Designing a minibinder for an acidic protein surface

A surface rich in carboxylates is comfortable in water, and a binder that covers it must compensate for the water it displaces. That is the problem posed by this site on a pyridoxamine 5'-phosphate oxidase family protein from Halobacteria, where glutamates and aspartates share a helix and neighbouring strands with a few nonpolar side chains.

The target sequence is: MSLPPEAKRLLEDEPVMAHLATCTDGRPHVAPVWYVYDEGTVELVTTGRKLANVRENPRVALSIEESENGDAQWTVTLLGTATVVEDDDENRAARRRINAKYDASPDAYAENTLVRIDVGSGSYRTY

The starting design is a helical minibinder of 71 residues: MREMEALIELIERLYAETTDELDRIKLTIKLRIARNKLADYRSNPTPETRRSMERQRAYAVRKIKERFFPE

This is the structural model for those sequences.
Amino acid sequence: MSLPPEAKRLLEDEPVMAHLATCTDGRPHVAPVWYVYDEGTVELVTTGRKLANVRENPRVALSIEESENGDAQWTVTLLGTATVVEDDDENRAARRRINAKYDASPDAYAENTLVRIDVGSGSYRTY
Amino acid sequence: MREMEALIELIERLYAETTDELDRIKLTIKLRIARNKLADYRSNPTPETRRSMERQRAYAVRKIKERFFPE
Repeated sequence: MSLPPEAKRLLEDEPVMAHLATCTDGRPHVAPVWYVYDEGTVELVTTGRKLANVRENPRVALSIEESENGDAQWTVTLLGTATVVEDDDENRAARRRINAKYDASPDAYAENTLVRIDVGSGSYRTY
Repeated sequence: MREMEALIELIERLYAETTDELDRIKLTIKLRIARNKLADYRSNPTPETRRSMERQRAYAVRKIKERFFPE
């Protein structure tokens, strides 16, 4: 089964890090990112290896959890297809939504590029 | 074990009194985990199951204090 309402609400409102997995030529990369989730779509702004990998291979995964010192409460895993969005207006709008979720300045990360992920599947676990 | 039972009762009370939807979801998760860890320890009382129960209790207590009993 896809994500239950409980999990969707956590993805929308809980300001925890997402760990984004990307891969080019069989070489994986994993790094933490801020994100927003809405109706099966994840948006994040990024640069560097994550962005380069997505440009070459749109298949991505996300692991999102609330934990501290190894004490996990819940985990969501998402698989999806990423699109790099070059439009400046869309970038600014998404960046501001992301920064608001994490209580950061609206203009933080202005040089990062918007990546929009269409979620294909997800799983949710509580501990 | 008495401390985990006290935590479960506290969570149940907070859930009954709290109207915020996100708070209710997070309390439900904590309640589910607390009940599962207590049941695990009762059915298999080892140092490992006791430590797992106590780690989850400590986490839940801290988060509840931060959200519902701030200084």

Every structure and binding effect described here is computed rather than measured. Each mutant is made from, and compared with, the best design so far, called the template. Mutations are always in the binder, and target residues are identified as such.

The first mutant combines Glu21→Arg, Ile25→Val and Ile29→Val, all in helix 2. The predicted outcome is a loss of binding. In the template, Glu21 forms a salt bridge with target Arg9, while both isoleucines rest against target Glu6 and Leu10. The mutant cannot be placed reliably, so its contacts are unknown. Repulsion between arginines and thinner packing are both possible causes. The starting design remains the template.

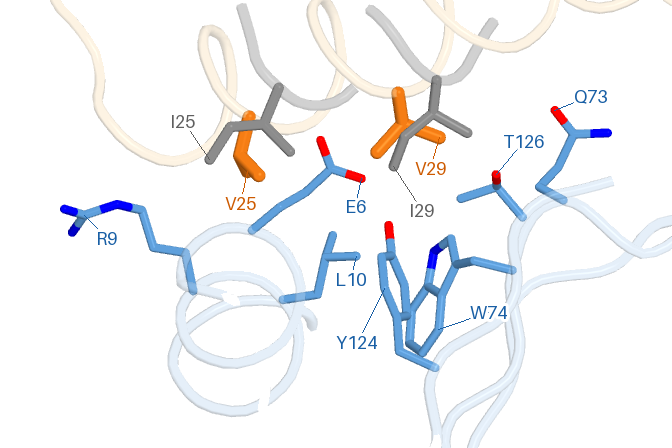
Ile29→Val and Ile25→Val near target Glu6, Arg9, Leu10 and Gln73, with old side chains in gray, new ones in orange and target residues in blue. Only one of the repeated predictions is pictured each time, with dashes for its possible hydrogen bonds; only those that persist from model to model count as bonds in the text.

Glu21→Gln, Lys30→Arg and Ile33→Lys, also in helix 2, are together expected to improve binding greatly. Gln21 replaces the salt bridge to target Arg9 with a hydrogen bond. Where Lys30 only grazes target Gln73, Arg30 hydrogen bonds to it and forms a salt bridge with target Glu66. Lys33 keeps the isoleucine's packing against target Tyr127, gives up that against Gln73, and adds a salt bridge to target Asp71 and a hydrogen bond to the backbone of target Ala72.

Nearby, Ile29 trades target Glu6 for Trp74, Leu22 leaves target Arg9, and Arg32 loses its hydrogen bond to target Thr126. Pairing cations with the target's carboxylates probably outweighs these losses, although no single mutation can be credited. This mutant becomes the template.

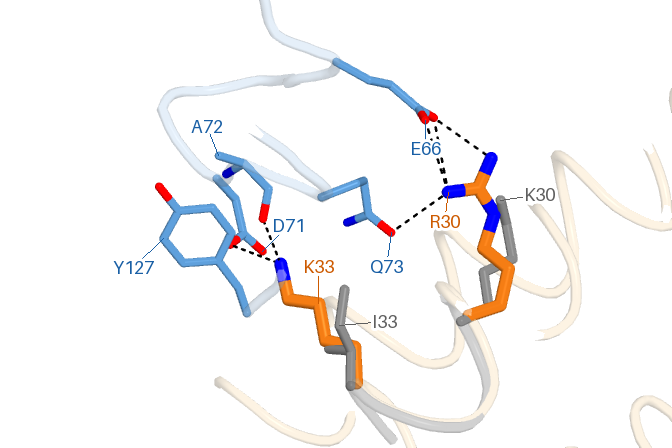
Ile33→Lys and Lys30→Arg with target Glu66, Asp71, Ala72, Gln73 and Tyr127.

The modelled interaction made by the Arg57→Tyr mutant gains strength over the template. Neither side chain at this helix 3 position keeps in touch with the target, so the contacts do not explain the gain. Tyr57 is carried forward.

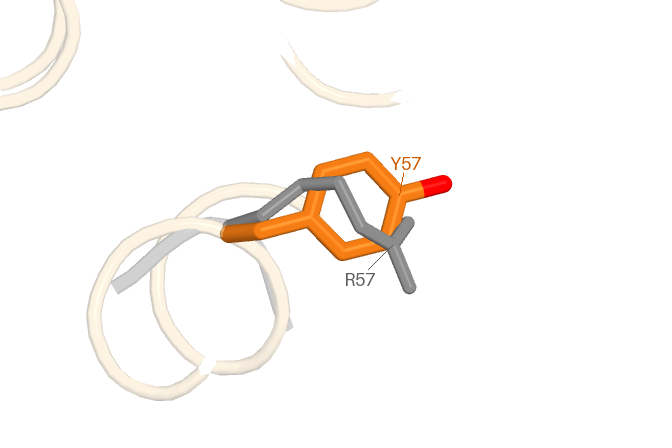
Arg57→Tyr, with no target residue near enough to draw.

With Leu22→Lys in place in helix 2, predicted binding is weaker than for the template. Both side chains lie against target Asp13, but the lysine forms no salt bridge there. It may pay for partly burying a charge without gaining a partner. Leu22 stays.

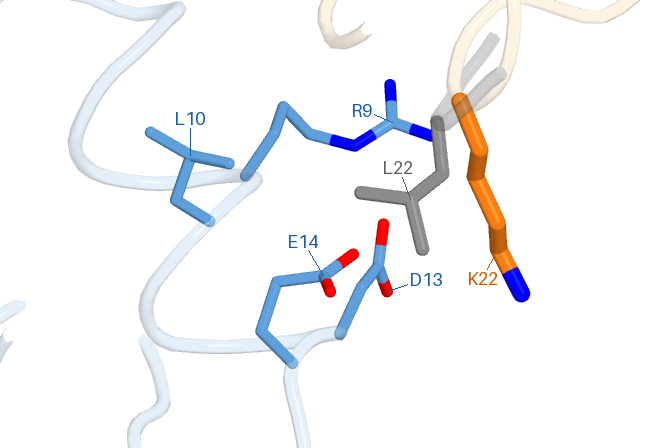
Leu22→Lys with target Arg9, Leu10, Asp13 and Glu14.

Met1→Ser appears inconsequential for computed binding. This residue lies in a loop at the binder's amino terminus and has no lasting contact with the target in either form. The template is unchanged.

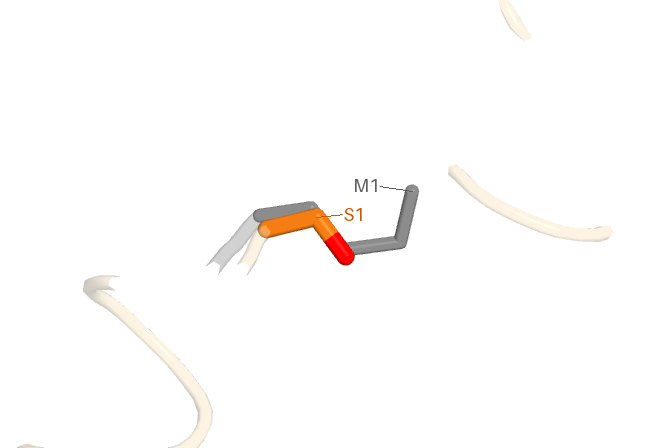
Met1→Ser, with no target residue within drawing range.

The Gln56→Phe mutant's predicted grip on the target is far looser than before. Gln56, in helix 3, hydrogen bonds to target Gln73, whereas the phenyl ring only brushes target Asp71 and Gln73. Arg30 also loses its hydrogen bond to target Gln73, and Arg32 its salt bridge to target Glu6. New contacts, including a salt bridge from Lys37 to target Asp71, apparently cannot compensate. The glutamine seems to support a wider polar network, and it is retained.

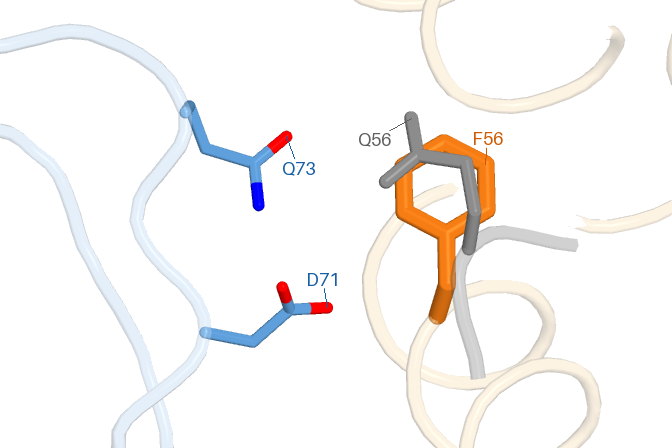
Gln56→Phe beside target Asp71 and Gln73.

The computed outcome of Arg32→Gln, Lys33→Phe and Tyr59→Arg is a large loss of binding. In the template, Arg32 and Lys33 pair with target Glu6 and Asp71, while Tyr59, in helix 3, hydrogen bonds to target Glu66 and lies against target Glu68 and Gln73. No dependable complex emerges for the mutant, which is set aside. Removing the helix 2 charges and the tyrosine ring could each contribute.

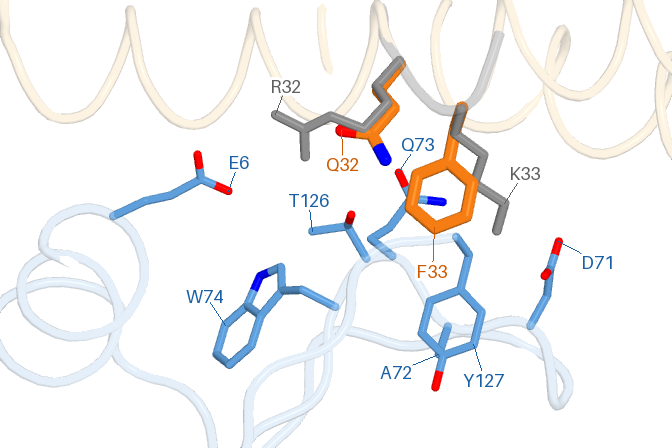
Lys33→Phe and Arg32→Gln, overlaid on the template's pose, with target Glu6, Asp71, Thr126 and Tyr127.

Asn36→Arg, Gln56→Phe and Arg62→Lys are expected to weaken binding severely. The template's Asn36, in helix 2, hydrogen bonds to the backbone of target Tyr127, and Arg62, in helix 3, pairs with target Glu68. The mutant's position on the target is uncertain. Since Gln56→Phe is very costly alone, this result says little about the other mutations, and none is kept.

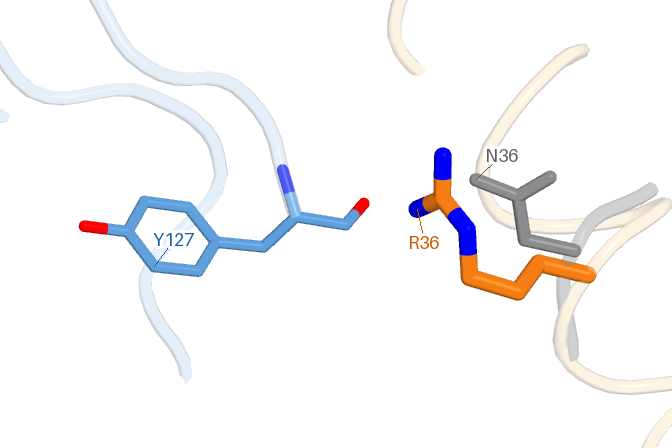
Asn36→Arg beside target Tyr127.

The mutant carrying Lys26→Arg, Lys33→Glu and Gln56→Asn loses much of its predicted strength against the template. Lys26, in helix 2, normally pairs with target Glu14, and arginine preserves that charge. Glu33, however, would bring a negative charge toward target Asp71, and the shorter Asn56 might not reach target Gln73. These are inferences, because the mutant has no well-defined bound arrangement. The template stands.

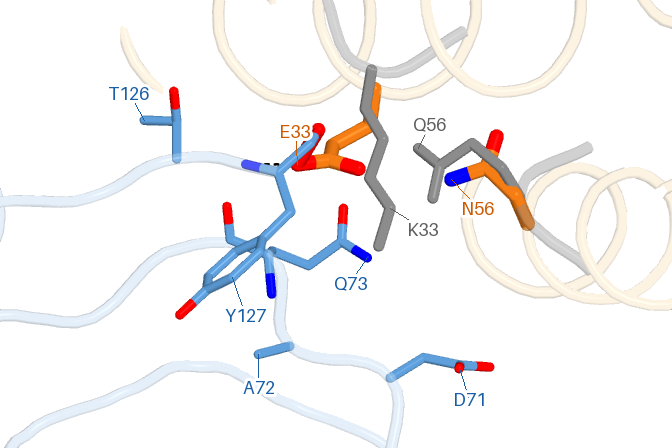
Lys33→Glu and Gln56→Asn with target Asp71, Ala72, Gln73 and Tyr127.

With Ile29→Leu, Gln56→Thr and Lys63→His in place, modelled binding is much weaker than for the template. Ile29 nestles against target Leu10, Gln73 and Trp74, but Leu29 meets target Thr126 instead, suggesting that shape matters even between isomers. Thr56 loses the hydrogen bond to target Gln73, and His63, in helix 3, loses the lysine's faint contact with target Glu66. That glutamate also parts from Arg30 and Tyr59 and pairs with Lys26. The causes cannot be separated, and the mutant is dropped.

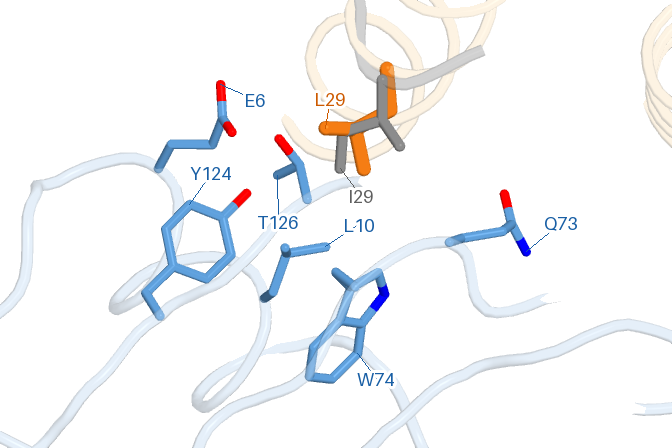
Ile29→Leu among target Leu10, Gln73, Trp74 and Thr126.

The combination of Arg30→Phe, Tyr59→Met and Lys63→Gln appears highly detrimental to predicted binding. All the original residues meet target Glu66: Arg30 by a salt bridge, Tyr59 by a hydrogen bond and Lys63 only lightly. The new contacts cannot be established, but phenylalanine and methionine offer a carboxylate little in exchange for water. None of these mutations is adopted.

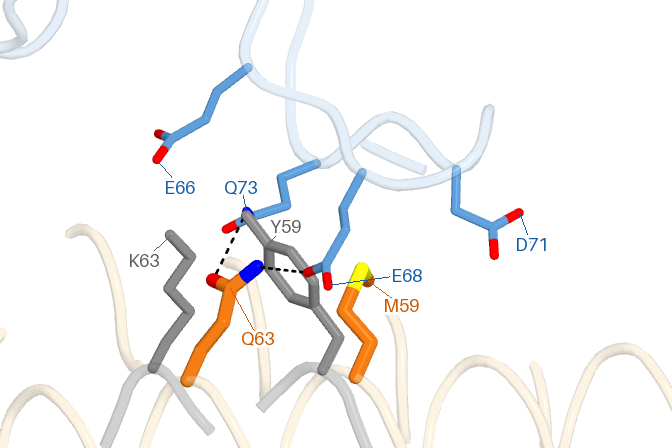
Tyr59→Met and Lys63→Gln with target Glu66, Glu68, Asp71 and Gln73.

The mutant with Met1→Ser, Glu9→Ala and Ile25→Val has a tighter predicted grip than before. Val25 sits against target Glu6, Arg9 and Leu10, just as isoleucine does. Binder position 1 and binder position 9, in helix 1, make no persistent target contact before or after. Met1→Ser alone is neutral, which points toward the other mutations, but the contacts reveal no cause. All three enter the template.

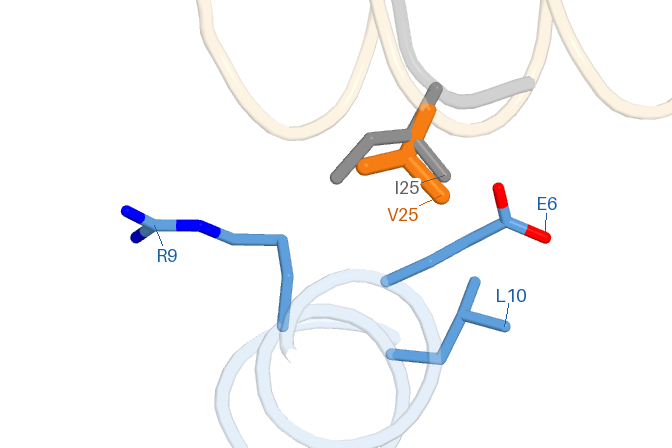
Ile25→Val with target Glu6, Arg9 and Leu10.

The predicted outcome of Leu22→Val, Ile29→Ala and Tyr59→Leu is a steep loss of binding. In this template, Leu22 covers target Asp13 and Glu14, Ile29 meets target Leu10, Gln73 and Trp74, and Tyr59 hydrogen bonds to target Glu66. Every replacement is smaller, and Leu59 has no hydroxyl. Lost packing and hydrogen bonding are plausible explanations, though there is no trustworthy model of this complex. The template is retained.

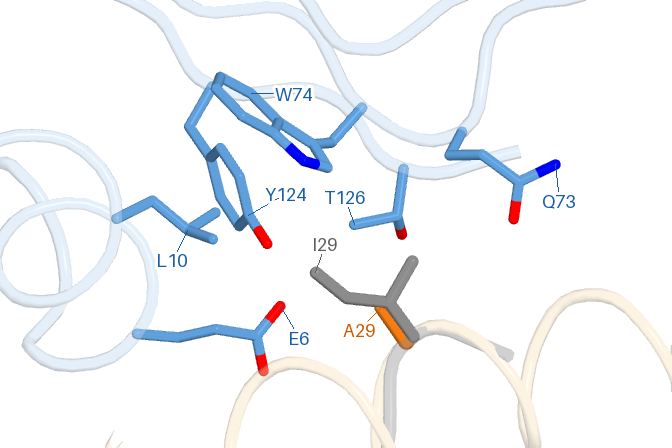
Ile29→Ala, superimposed on the template's pose, near target Leu10, Gln73 and Trp74.

Arg30→Lys, Tyr59→Leu and Arg62→Met are expected to weaken binding sharply. The original side chains engage target Glu66, Glu68 and Gln73, while the placement of the new ones is unresolved. Lysine keeps a charge but lacks arginine's broad hydrogen-bonding group, and the other replacements are nonpolar, so the target's acids probably lose partners. This mutant is discarded.

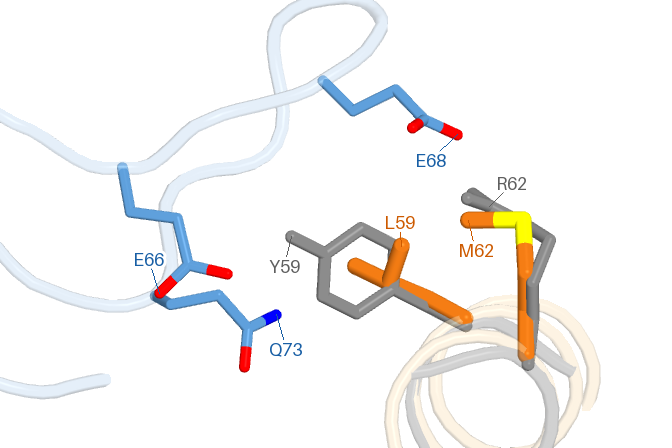
Tyr59→Leu and Arg62→Met, overlaid on the template's pose, with target Glu66, Glu68 and Gln73.

Leu22→Lys is next made in the template that contains Val25, and the modelled interaction loses a great deal of strength. Leucine touches target Asp13 and Glu14, but lysine keeps only Asp13, and Val25 loses contact with target Glu6. This lost packing may explain why the penalty is larger than on the earlier template. Leu22 stays again.

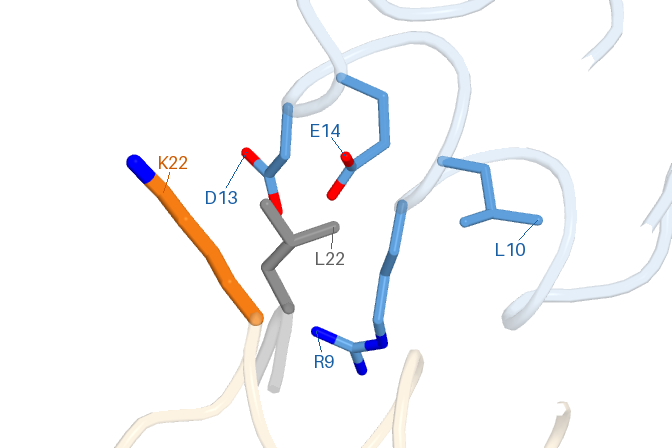
Leu22→Lys near target Arg9, Leu10, Asp13 and Glu14.

With Lys33→Arg, Tyr59→Arg and Arg62→Trp in place, computed binding is far weaker than for the template. The mutant finds no convincing position on the target. Arg33 could in principle still pair with target Asp71, but Trp62 cannot form a salt bridge with target Glu68, and Arg59 lacks the ring that rests on target Glu68 and Gln73. Net charge is unchanged, so the placement and shape of the side chains probably matter. The template holds.

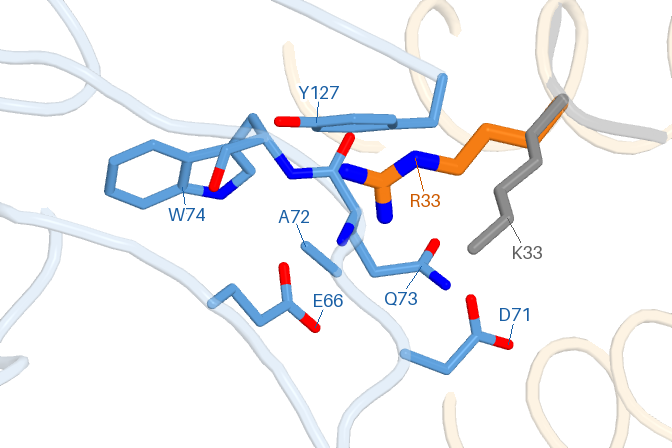
Lys33→Arg, superimposed on the template's pose, with target Asp71, Ala72, Gln73 and Tyr127.

Lys63→Ala appears strongly detrimental to predicted binding. Lysine only skims target Glu66, and alanine only skims target Glu68. The larger change is at Arg30, which switches its salt bridge from target Glu66 to Glu68 and loses its hydrogen bond to target Gln73. Ile29 also shifts from target Gln73 toward Glu6 and Thr126. Lys63 may therefore help keep other side chains aligned with their partners, and it is kept.

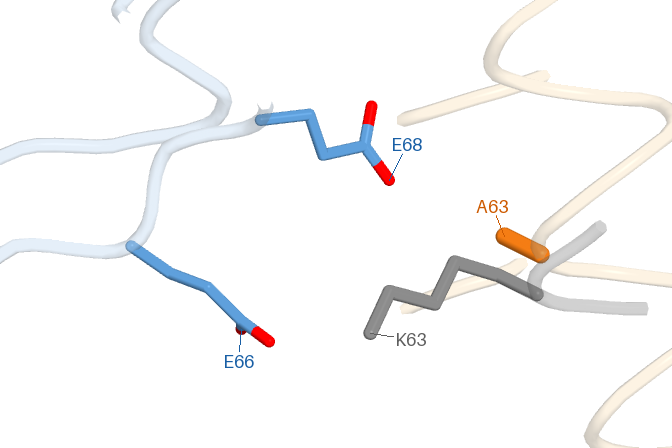
Lys63→Ala with target Glu66 and Glu68.

The Leu22→Tyr mutant's modelled grip is looser than before. Tyrosine keeps the packing against target Asp13 and Glu14, reaches target Arg9 and hydrogen bonds to target Glu14. Meanwhile, Lys26 stops lying against target Glu14 and gains a salt bridge to target Glu66, and Arg30 loses packing against target Gln73. The bulkier ring may disturb its neighbours more than its own contacts repay, and it is not adopted.

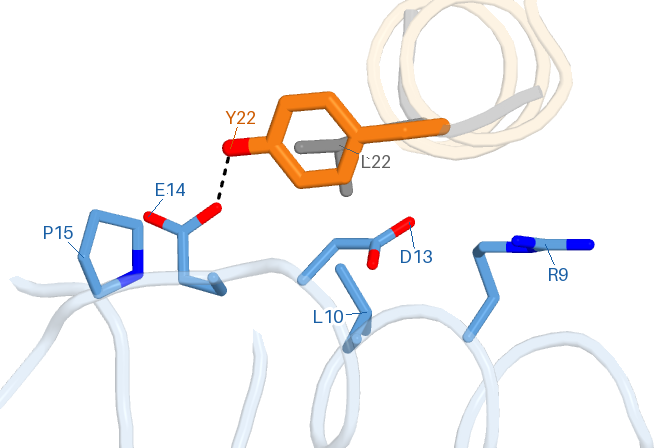
Leu22→Tyr with target Arg9, Leu10, Asp13, Glu14 and Pro15.

The best design overall carries Met1→Ser, Glu9→Ala, Glu21→Gln, Ile25→Val, Lys30→Arg, Ile33→Lys and Arg57→Tyr. It is predicted to bind far better than the starting design, and its interface is modelled with confidence.

Its sequence is: SREMEALIALIERLYAETTDQLDRVKLTIRLRKARNKLADYRSNPTPETRRSMERQYAYAVRKIKERFFPE

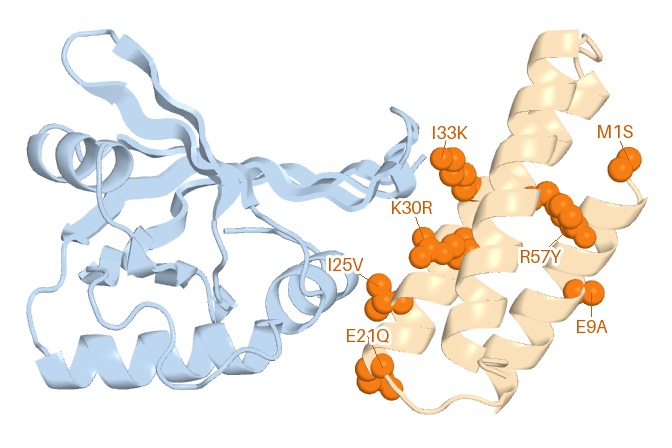
The whole final complex, with the target in pale blue, the binder in pale orange and side chains that differ from the start as orange spheres.

For this target, the predictions favor aliphatic packing along binder helix 2, bordered by well-placed positive charges. Leu22, Val25 and Ile29 supply the packing, with Gln21 against target Arg9. Lys26, Arg30, Arg32, Lys33 and, from helix 3, Arg62 pair with target Glu14, Glu66, Glu6, Asp71 and Glu68, respectively. Neutral hydrogen-bonding side chains complete the interface: Asn36 meets the backbone of target Tyr127, Gln56 meets target Gln73, and Tyr59 meets target Glu66. Many of these preferences rest on modelled contacts and combined mutations, so their individual weights are uncertain.

Single mutations give the clearest guidance, favoring leucine over lysine or tyrosine at binder position 22, glutamine over phenylalanine at 56, tyrosine over arginine at 57 and lysine over alanine at 63, even though the last two positions make little or no direct contact. More tentatively, the predictions argue against shrinking or reshaping Ile29, replacing Tyr59, putting an acid at position 33, or exchanging the paired cations for nonpolar side chains.